# Shaping a nanobody against the pilus assembly protein PilZ

How can a binder cover greasy side chains while satisfying the charges that lie beside them? The site considered here, on the type IV pilus assembly protein PilZ from Gammaproteobacteria, mixes aromatic and aliphatic residues with carboxylates and exposed backbone. Burying the nonpolar groups releases water, but a polar group that loses its water needs a new partner.

Our binder is a nanobody (VHH), numbered sequentially along its chain rather than by an antibody scheme. All structures and binding outcomes here are computed, not measured.

Target sequence: MSEFRKHGRKLVKCAVRLTHKEFGEIVTETRDISETGVFVSCADLVSFVAIGERIQAKLYADCDSVSETHLEVVRLSDEGVGLAFI

Starting nanobody: QVQLQESGGGLVEAGGSLRLSCLGSGLTRPPNIMGWFRQAPGKEREFVASIFWSSGTTNYADSVKGRFTISRDNAKNTVYLQMSSLKPEDTAVYYCAGKYRGEETVWGQGTQVTVSS

Backbone model:
């Protein structure tokens, strides 16, 4: 699956609801969005997700491009989680 | 093996309150996230509330916000769900869940909550 790339990435702070059958729902914010994925600033999420895990997401109001989507964990860092659109 | 056991369920009138408890045993360390799910007859299991163990950050389903509170007691390896302003639509089997990084979720066996009108 695609990696986060610095090209085409916009710093966009959108509310996002992450949903998964094993952890329920987490409401947080994106740090940046690109055509291939999002980066979510959520240290708690980093503590328990693994690369390759799939998560459903709903992006809110200020992000017209996506209302409901499926994501895959592709990068973990101290600051958050990189998620690729599936 | 990690085991989770729920308690505190029962029959309560609408508008009433209940406190559910989830006791963990066999833990070498607390799960990274613990939470509650519920399943009404004929419906899929749905998320209710969760708590991240290290930060204490909580999340709630929209349907229970302002009425339910999740909390933890580190000394007892116990997570609680305080339910207030209960409605008949809260009737369900409530399951405790715990998740470690990269592992399948551990589920309790469930406790029945019945809210009469």
């Amino acid at each position: 699956m695609s990696e986060f790339r610095k090209h085409g990435r916009k710093l966009v702070k959108c509310a996002v609801r992450l949903t998964h059958k094993e952890f329920g729902e987490i409401v947080t914010e994106t740090r940046d969005i690109s055509e291939t994925g999002v980066f979510v600033s959520c240290a708690d999420l980093v503590s328990f997700v693994a690369i390759g895990e799939r998560i459903q997401a709903k992006l809110y109001a200020d992000c017209d491009s996506v209302s409901e989507t499926h994501l895959e964990v592709v990068r973990l860092s101290d600051e958050g989680v990189g998620l690729a659109f599936i | 093996q990690v085991q989770l056991q729920e308690s505190g369920g029962g029959l309560v009138e609408a508008g009433g309150s209940l406190r559910l408890s989830c006791l963990g045993s066999g833990l070498t360390r607390p799960p990274n996230i613990m939470g509650w799910f519920r399943q009404a007859p004929g419906k899929e299991r749905e998320f209710v509330a969760s708590i991240f163990w290290s930060s204490g950050t909580t999340n709630y389903a929209d349907s229970v916000k302002g009425r339910f509170t999740i909390s933890r007691d580190n000394a007892k390896n116990t997570v609680y769900l305080q339910m207030s302003s209960l409605k008949p639509e809260d009737t369900a089997v409530y399951y405790c869940a715990g998740k470690y990084r990269g592992e399948e979720t551990v589920w309790g066996q469930g406790t029945q909550v019945t809210v009469s009108s």

Each design makes one substitution in the nanobody and is compared with the parent, meaning the best design so far.

## 1. R101L

In CDR3, R101 hydrogen-bonds to the backbone of target V46, S47 and V49 and packs against S47 and F48. Relative to the parent, R101L is likely detrimental to binding.

The variant has no reliably modeled complex. Leucine cannot donate side-chain hydrogen bonds, so it plausibly leaves this stretch of backbone without a partner. We keep arginine.

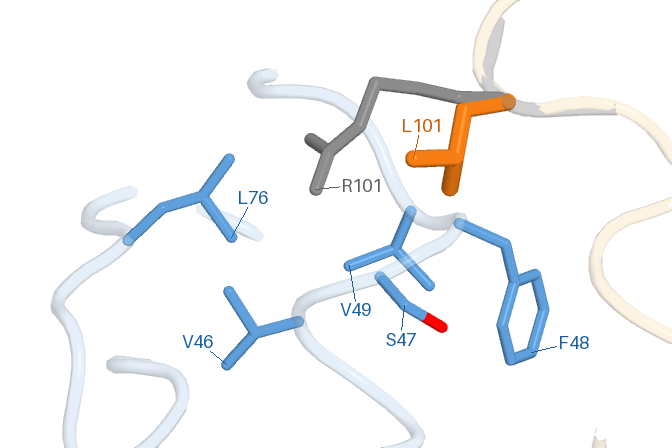
R101L is laid onto the parent's pose near target V46, S47, F48 and V49, with the old side chain gray, the new one orange and target residues blue. Only one of the repeated predictions is pictured each time, with dashes for its possible hydrogen bonds; some don't hold up in repeat predictions, and the text doesn't count them.

## 2. T105Y

T105, also in CDR3, hydrogen-bonds to the backbone of target E22. Variant T105Y is predicted to be a compromised binder.

Its placement on the target is uncertain. A large ring may not fit where a small hydroxyl-bearing residue approaches the target loop, and threonine stays.

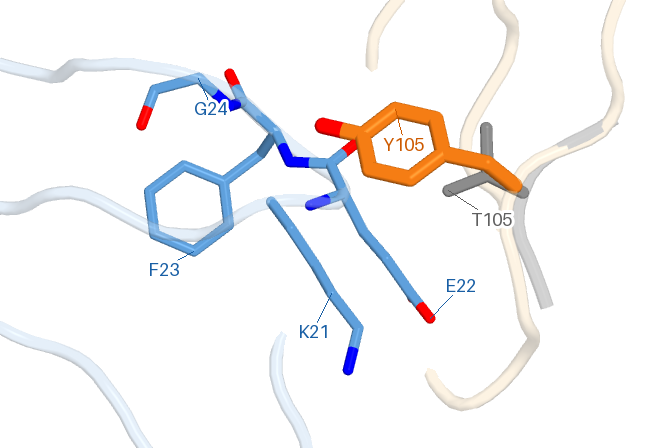
T105Y is overlaid on the parent's pose beside target K21, E22, F23 and G24.

## 3. N59D

N59 in CDR2 packs against target E25 and I26 and hydrogen-bonds to the backbone of V27. Swapped into the parent, N59D is expected to impair binding.

No dependable pose emerges. Aspartate keeps the shape of asparagine but loses its donor group and brings negative charge near E25, either of which could be costly. The parent stands.

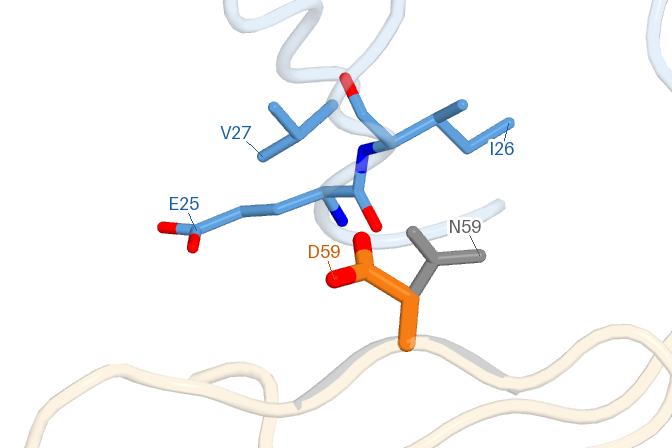
N59D is shown on the parent's pose with target E25, I26 and V27.

## 4. K99R

K99 in CDR3 forms a salt bridge with target E22 and packs against E22 and F48. The models suggest that K99R benefits binding.

Arginine pairs with target E53 instead, and the nanobody's framework residue F37 gains packing against target F23. The longer reach and broader charged group of arginine probably suit this acidic region. K99R is carried forward.

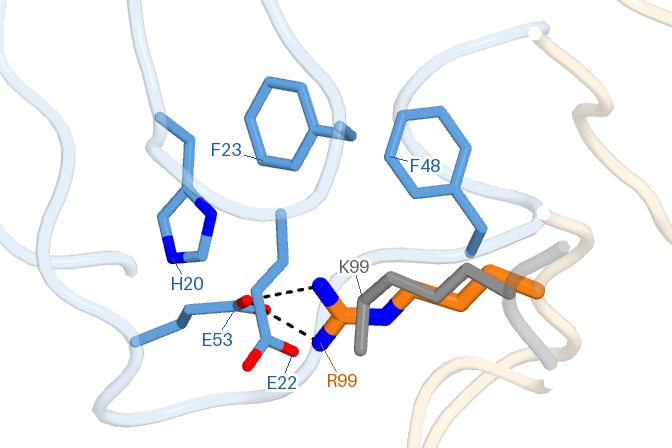
K99R appears among target H20, E22, F23, F48 and E53.

## 5. R29Y

R29 in CDR1 makes no persistent contact with the target. Variant R29Y behaves in the predictions as a severely compromised binder.

The complex cannot be modeled with confidence, and direct contacts do not explain the loss. An effect on loop shape or overall charge is possible. We retain R29.

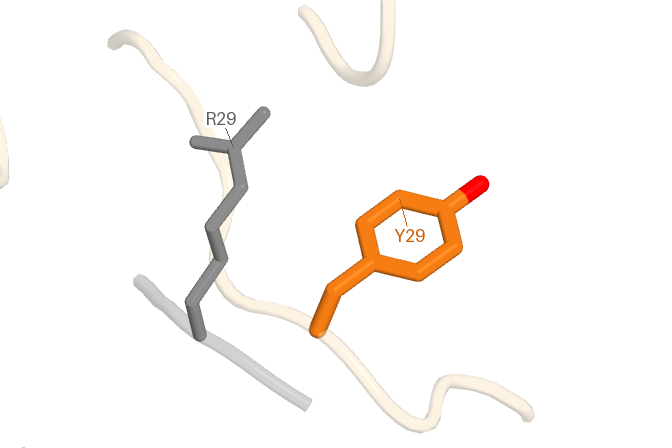
R29Y is shown with no target residue close enough to be drawn.

## 6. S55R

S55 in CDR2 hydrogen-bonds to target D44. Introducing S55R is predicted to weaken binding.

Arginine only grazes target A43 and D44, and no salt bridge replaces the lost hydrogen bond. Opposite charges need suitable geometry to pair, and this side chain seems too long for so close a partner. Serine remains.

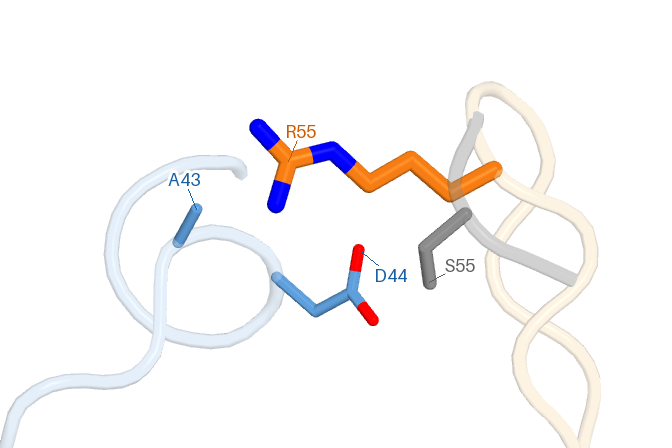
S55R is shown beside target A43 and D44.

## 7. F52L

F52 in CDR2 packs against target I26, D44 and F48. Relative to the parent, F52L is likely neutral for binding.

Leucine keeps D44 and F48 but loses I26. CDR3 adjusts too: R99 and R101 gain hydrogen bonds to the target backbone and T105 packs against target E22, while R101 loses its packing on F48. A smaller hydrophobe apparently suffices, but with no clear gain the parent keeps phenylalanine.

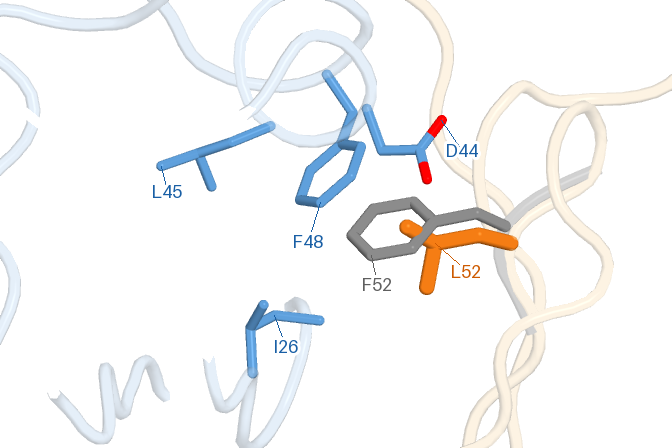
F52L is drawn with target I26, D44, L45 and F48.

## 8. F52N

We stay with F52 and its contacts to target I26, D44 and F48. Variant F52N is modeled as a far poorer binder.

It finds no convincing pose. Asparagine is close to leucine in size, so polarity is the likelier problem: an amide is a poor cover for I26 and F48. The substitution is dropped.

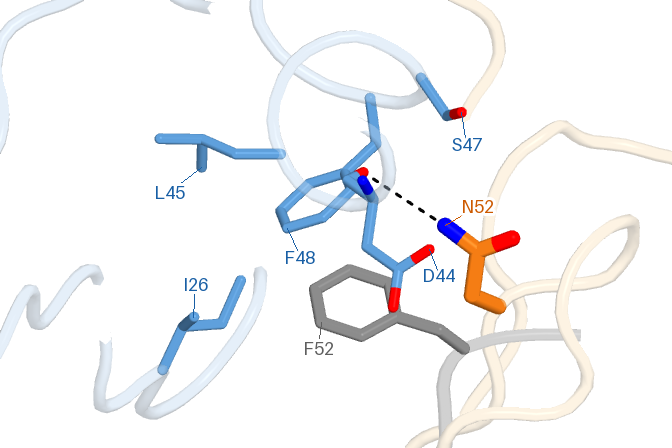
F52N is shown near target I26, D44, L45, S47 and F48.

## 9. E103L

E103 in CDR3 has no lasting contact with the target. Swapped into the parent, E103L boosts predicted binding.

Leucine makes no steady contact either, but the nanobody's T105 and W107 now pack against target E22. The benefit therefore looks indirect. Removing a negative charge may ease the approach to an acidic surface, or the loop may settle differently. E103L joins K99R in the parent.

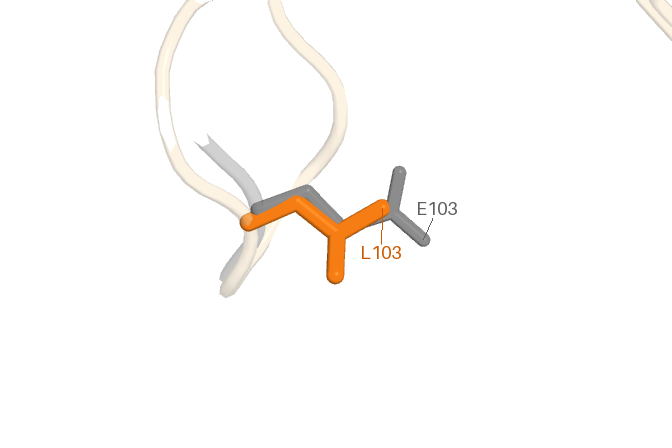
E103L is shown without target residues, since none lies near enough to draw.

## 10. N32G

In the current parent, N32 of CDR1 packs against target S47 and F48. N32G is likely to be strongly beneficial for binding.

Glycine only brushes those two residues. Elsewhere, F52 gains packing on target C42 and R99 on target F23, while N59 loses its contact with E25. Removing the side chain, or freeing the backbone, may let the neighboring loops seat better. The parent becomes K99R+E103L+N32G.

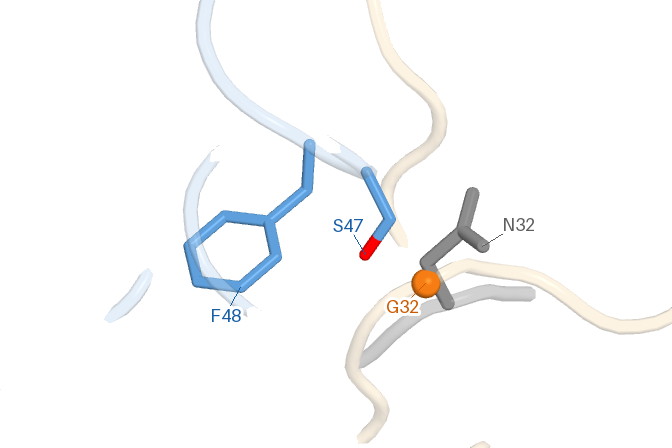
N32G is shown next to target S47 and F48.

## 11. N59E

N59 now packs only against target I26. Variant N59E is predicted to be a badly compromised binder.

Glutamate packs against target E25, I26 and V27 and hydrogen-bonds to the V27 backbone. More contacts need not mean a better design: as with aspartate, placing a carboxylate near E25 may cost more than it returns. Asparagine stays.

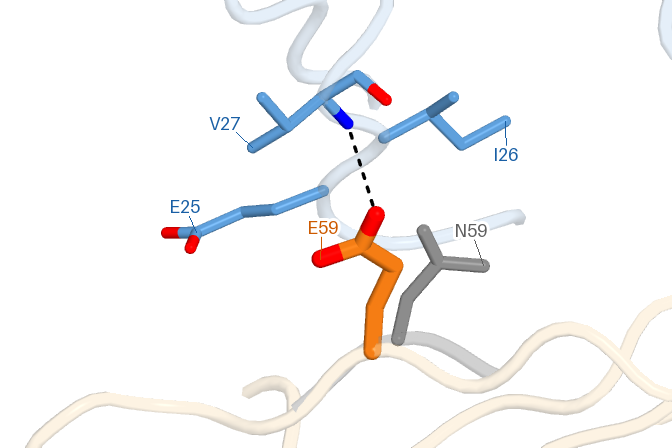
N59E is drawn alongside target E25, I26 and V27.

## 12. R101K

In this parent, R101 hydrogen-bonds to the backbone of target V46, packs against V46 and F48, and shares a backbone-to-backbone hydrogen bond with S47. The R101K change leaves predicted binding essentially unaltered.

Lysine keeps that main-chain bond and packs against S47, but loses the V46 and F48 contacts. Recalling leucine, we can infer that a long, positively charged side chain matters more than arginine's particular contacts. The parent is unchanged.

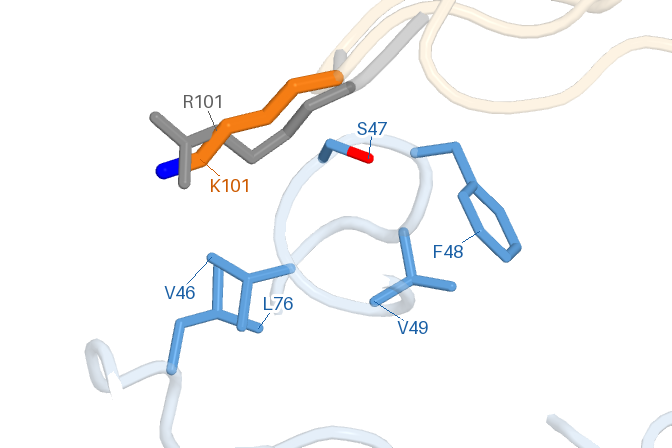
R101K appears with target V46, S47, F48, V49 and L76.

## 13. F52Y

F52 now rests against target I26, C42, D44 and F48. Relative to the parent, F52Y is likely detrimental to binding.

Tyrosine keeps three of these partners but loses C42, and its hydroxyl gains no hydrogen bond to the target. Together with leucine and asparagine, this suggests a preference for a wholly nonpolar side chain. We keep phenylalanine.

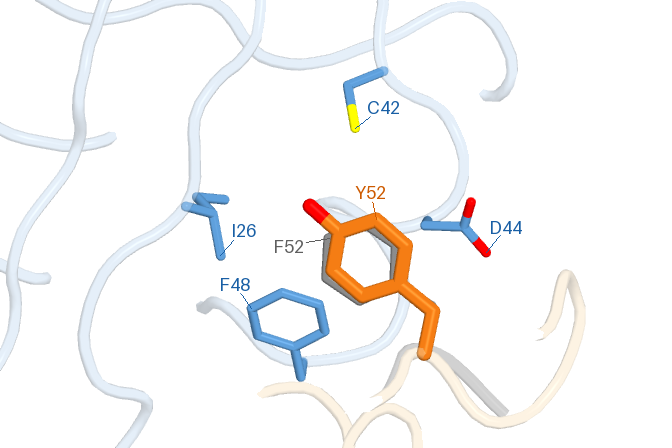
F52Y is shown among target I26, C42, D44 and F48.

## 14. N59K

We return to N59, which packs against target I26. Variant N59K is computed to bind far less well than the parent.

Lysine hydrogen-bonds to the backbone of target E25, and R101 gains a salt bridge with target D78. However, framework residues F37 and F47 both lose target G24, and F47 also loses E25, suggesting a shifted binder. Since both charge signs fare poorly, position 59 seems to favor a compact, neutral residue. N59 is retained.

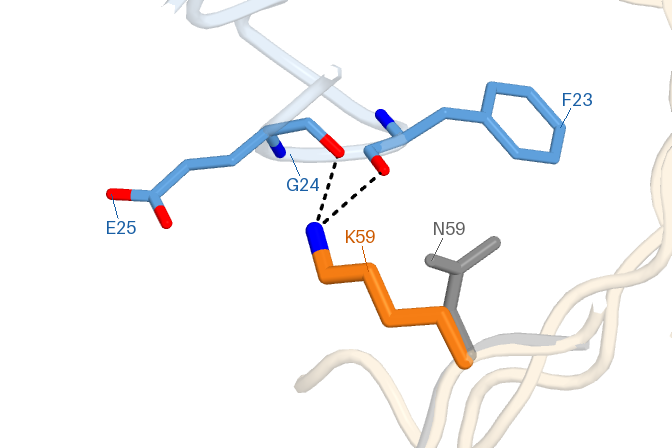
N59K is shown near target F23, G24 and E25, with the parent laid onto the variant's pose.

## 15. Y100H

Y100 in CDR3 makes only glancing contact with target S47 and F48. Y100H is expected to make no real difference to binding.

Histidine touches the same residues just as lightly, so this position probably contributes little through its ring. Tyrosine remains in the parent.

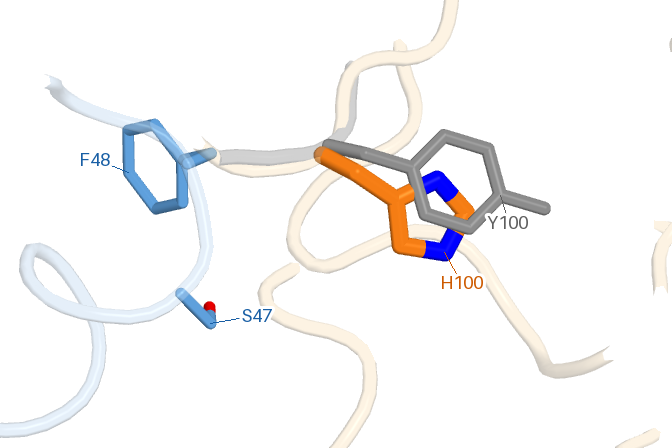
Y100H is drawn beside target S47 and F48.

## 16. S54E

S54 in CDR2 lies just within reach of target D44. S54E is likely to be highly detrimental to binding.

Glutamate makes no steady target contact. F52 loses target C42, and T105 and W107 lose their packing on E22, although T105 gains F23. Repulsion from D44 may displace CDR2 and disturb the wider interface. Serine stays.

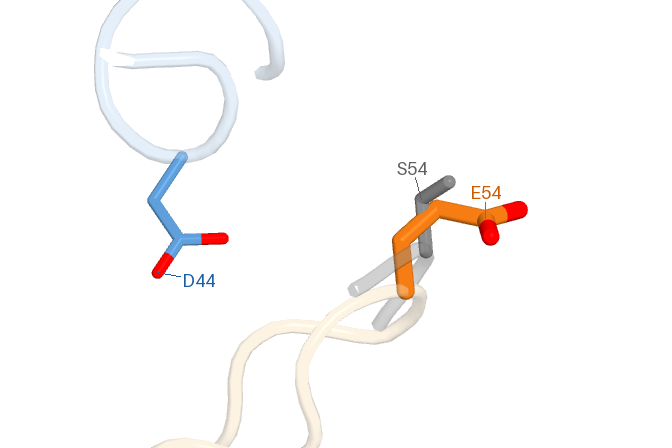
S54E is shown with target D44.

## 17. S55V

S55 still hydrogen-bonds to target D44. Variant S55V is predicted to be a much weaker binder.

The modeling yields no trustworthy pose. Valine has no hydroxyl and puts branched, nonpolar bulk beside a carboxylate. Like arginine, it points to a need for a small hydrogen-bond donor, and it is not carried forward.

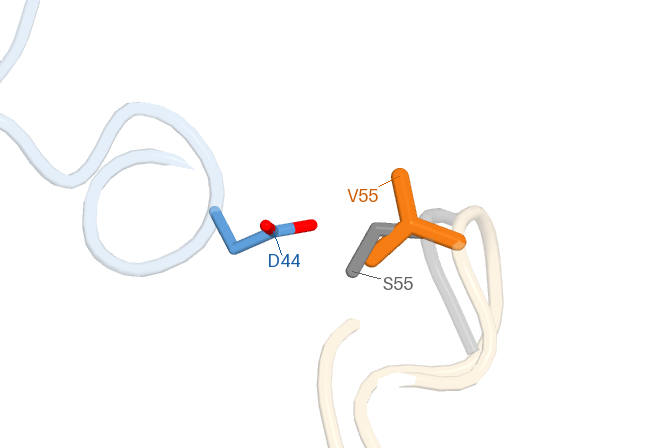
S55V is overlaid on the parent's pose next to target D44.

## What this target wants from a binder

The best design overall is N32G+K99R+E103L. It is predicted to bind far better than the starting nanobody, with a confidently modeled interface.

Final nanobody: QVQLQESGGGLVEAGGSLRLSCLGSGLTRPPGIMGWFRQAPGKEREFVASIFWSSGTTNYADSVKGRFTISRDNAKNTVYLQMSSLKPEDTAVYYCAGRYRGLETVWGQGTQVTVSS

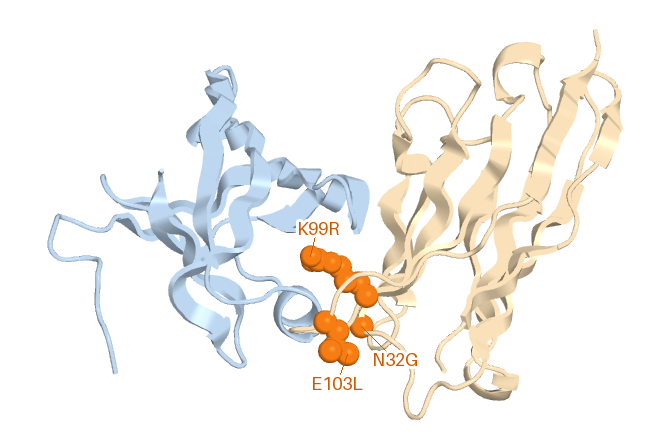
The whole final complex shows the target in pale blue and the nanobody in pale orange, with side chains that differ from the start as orange spheres.

The predictions favor a nonpolar center. Nanobody F52 covers target I26, C42, D44 and F48, and leucine served comparably in an earlier parent. I33, F37, F47 and W107 extend the packing across target E22 through E25 and F48, while D62 pairs with target R17, although these positions were not varied.

Around that center, the models favor well-placed polar groups. Arginine at 99 bridges target E22 and E53 in the final complex, and arginine or lysine at 101 lies along the backbone near S47. The small hydroxyl residues S55 and T105 meet target D44 and E22, and neutral N59 rests on I26. Glycine is preferred to asparagine at 32 and leucine to glutamate at 103, both apparently through indirect effects.

The predictions argue against polar groups at 52, a carboxylate at 54, either charge at 59, arginine or valine at 55, leucine at 101 and a bulky ring at 105. They also favor keeping R29 over tyrosine, a reminder that a residue with no steady target contact is not necessarily free to change.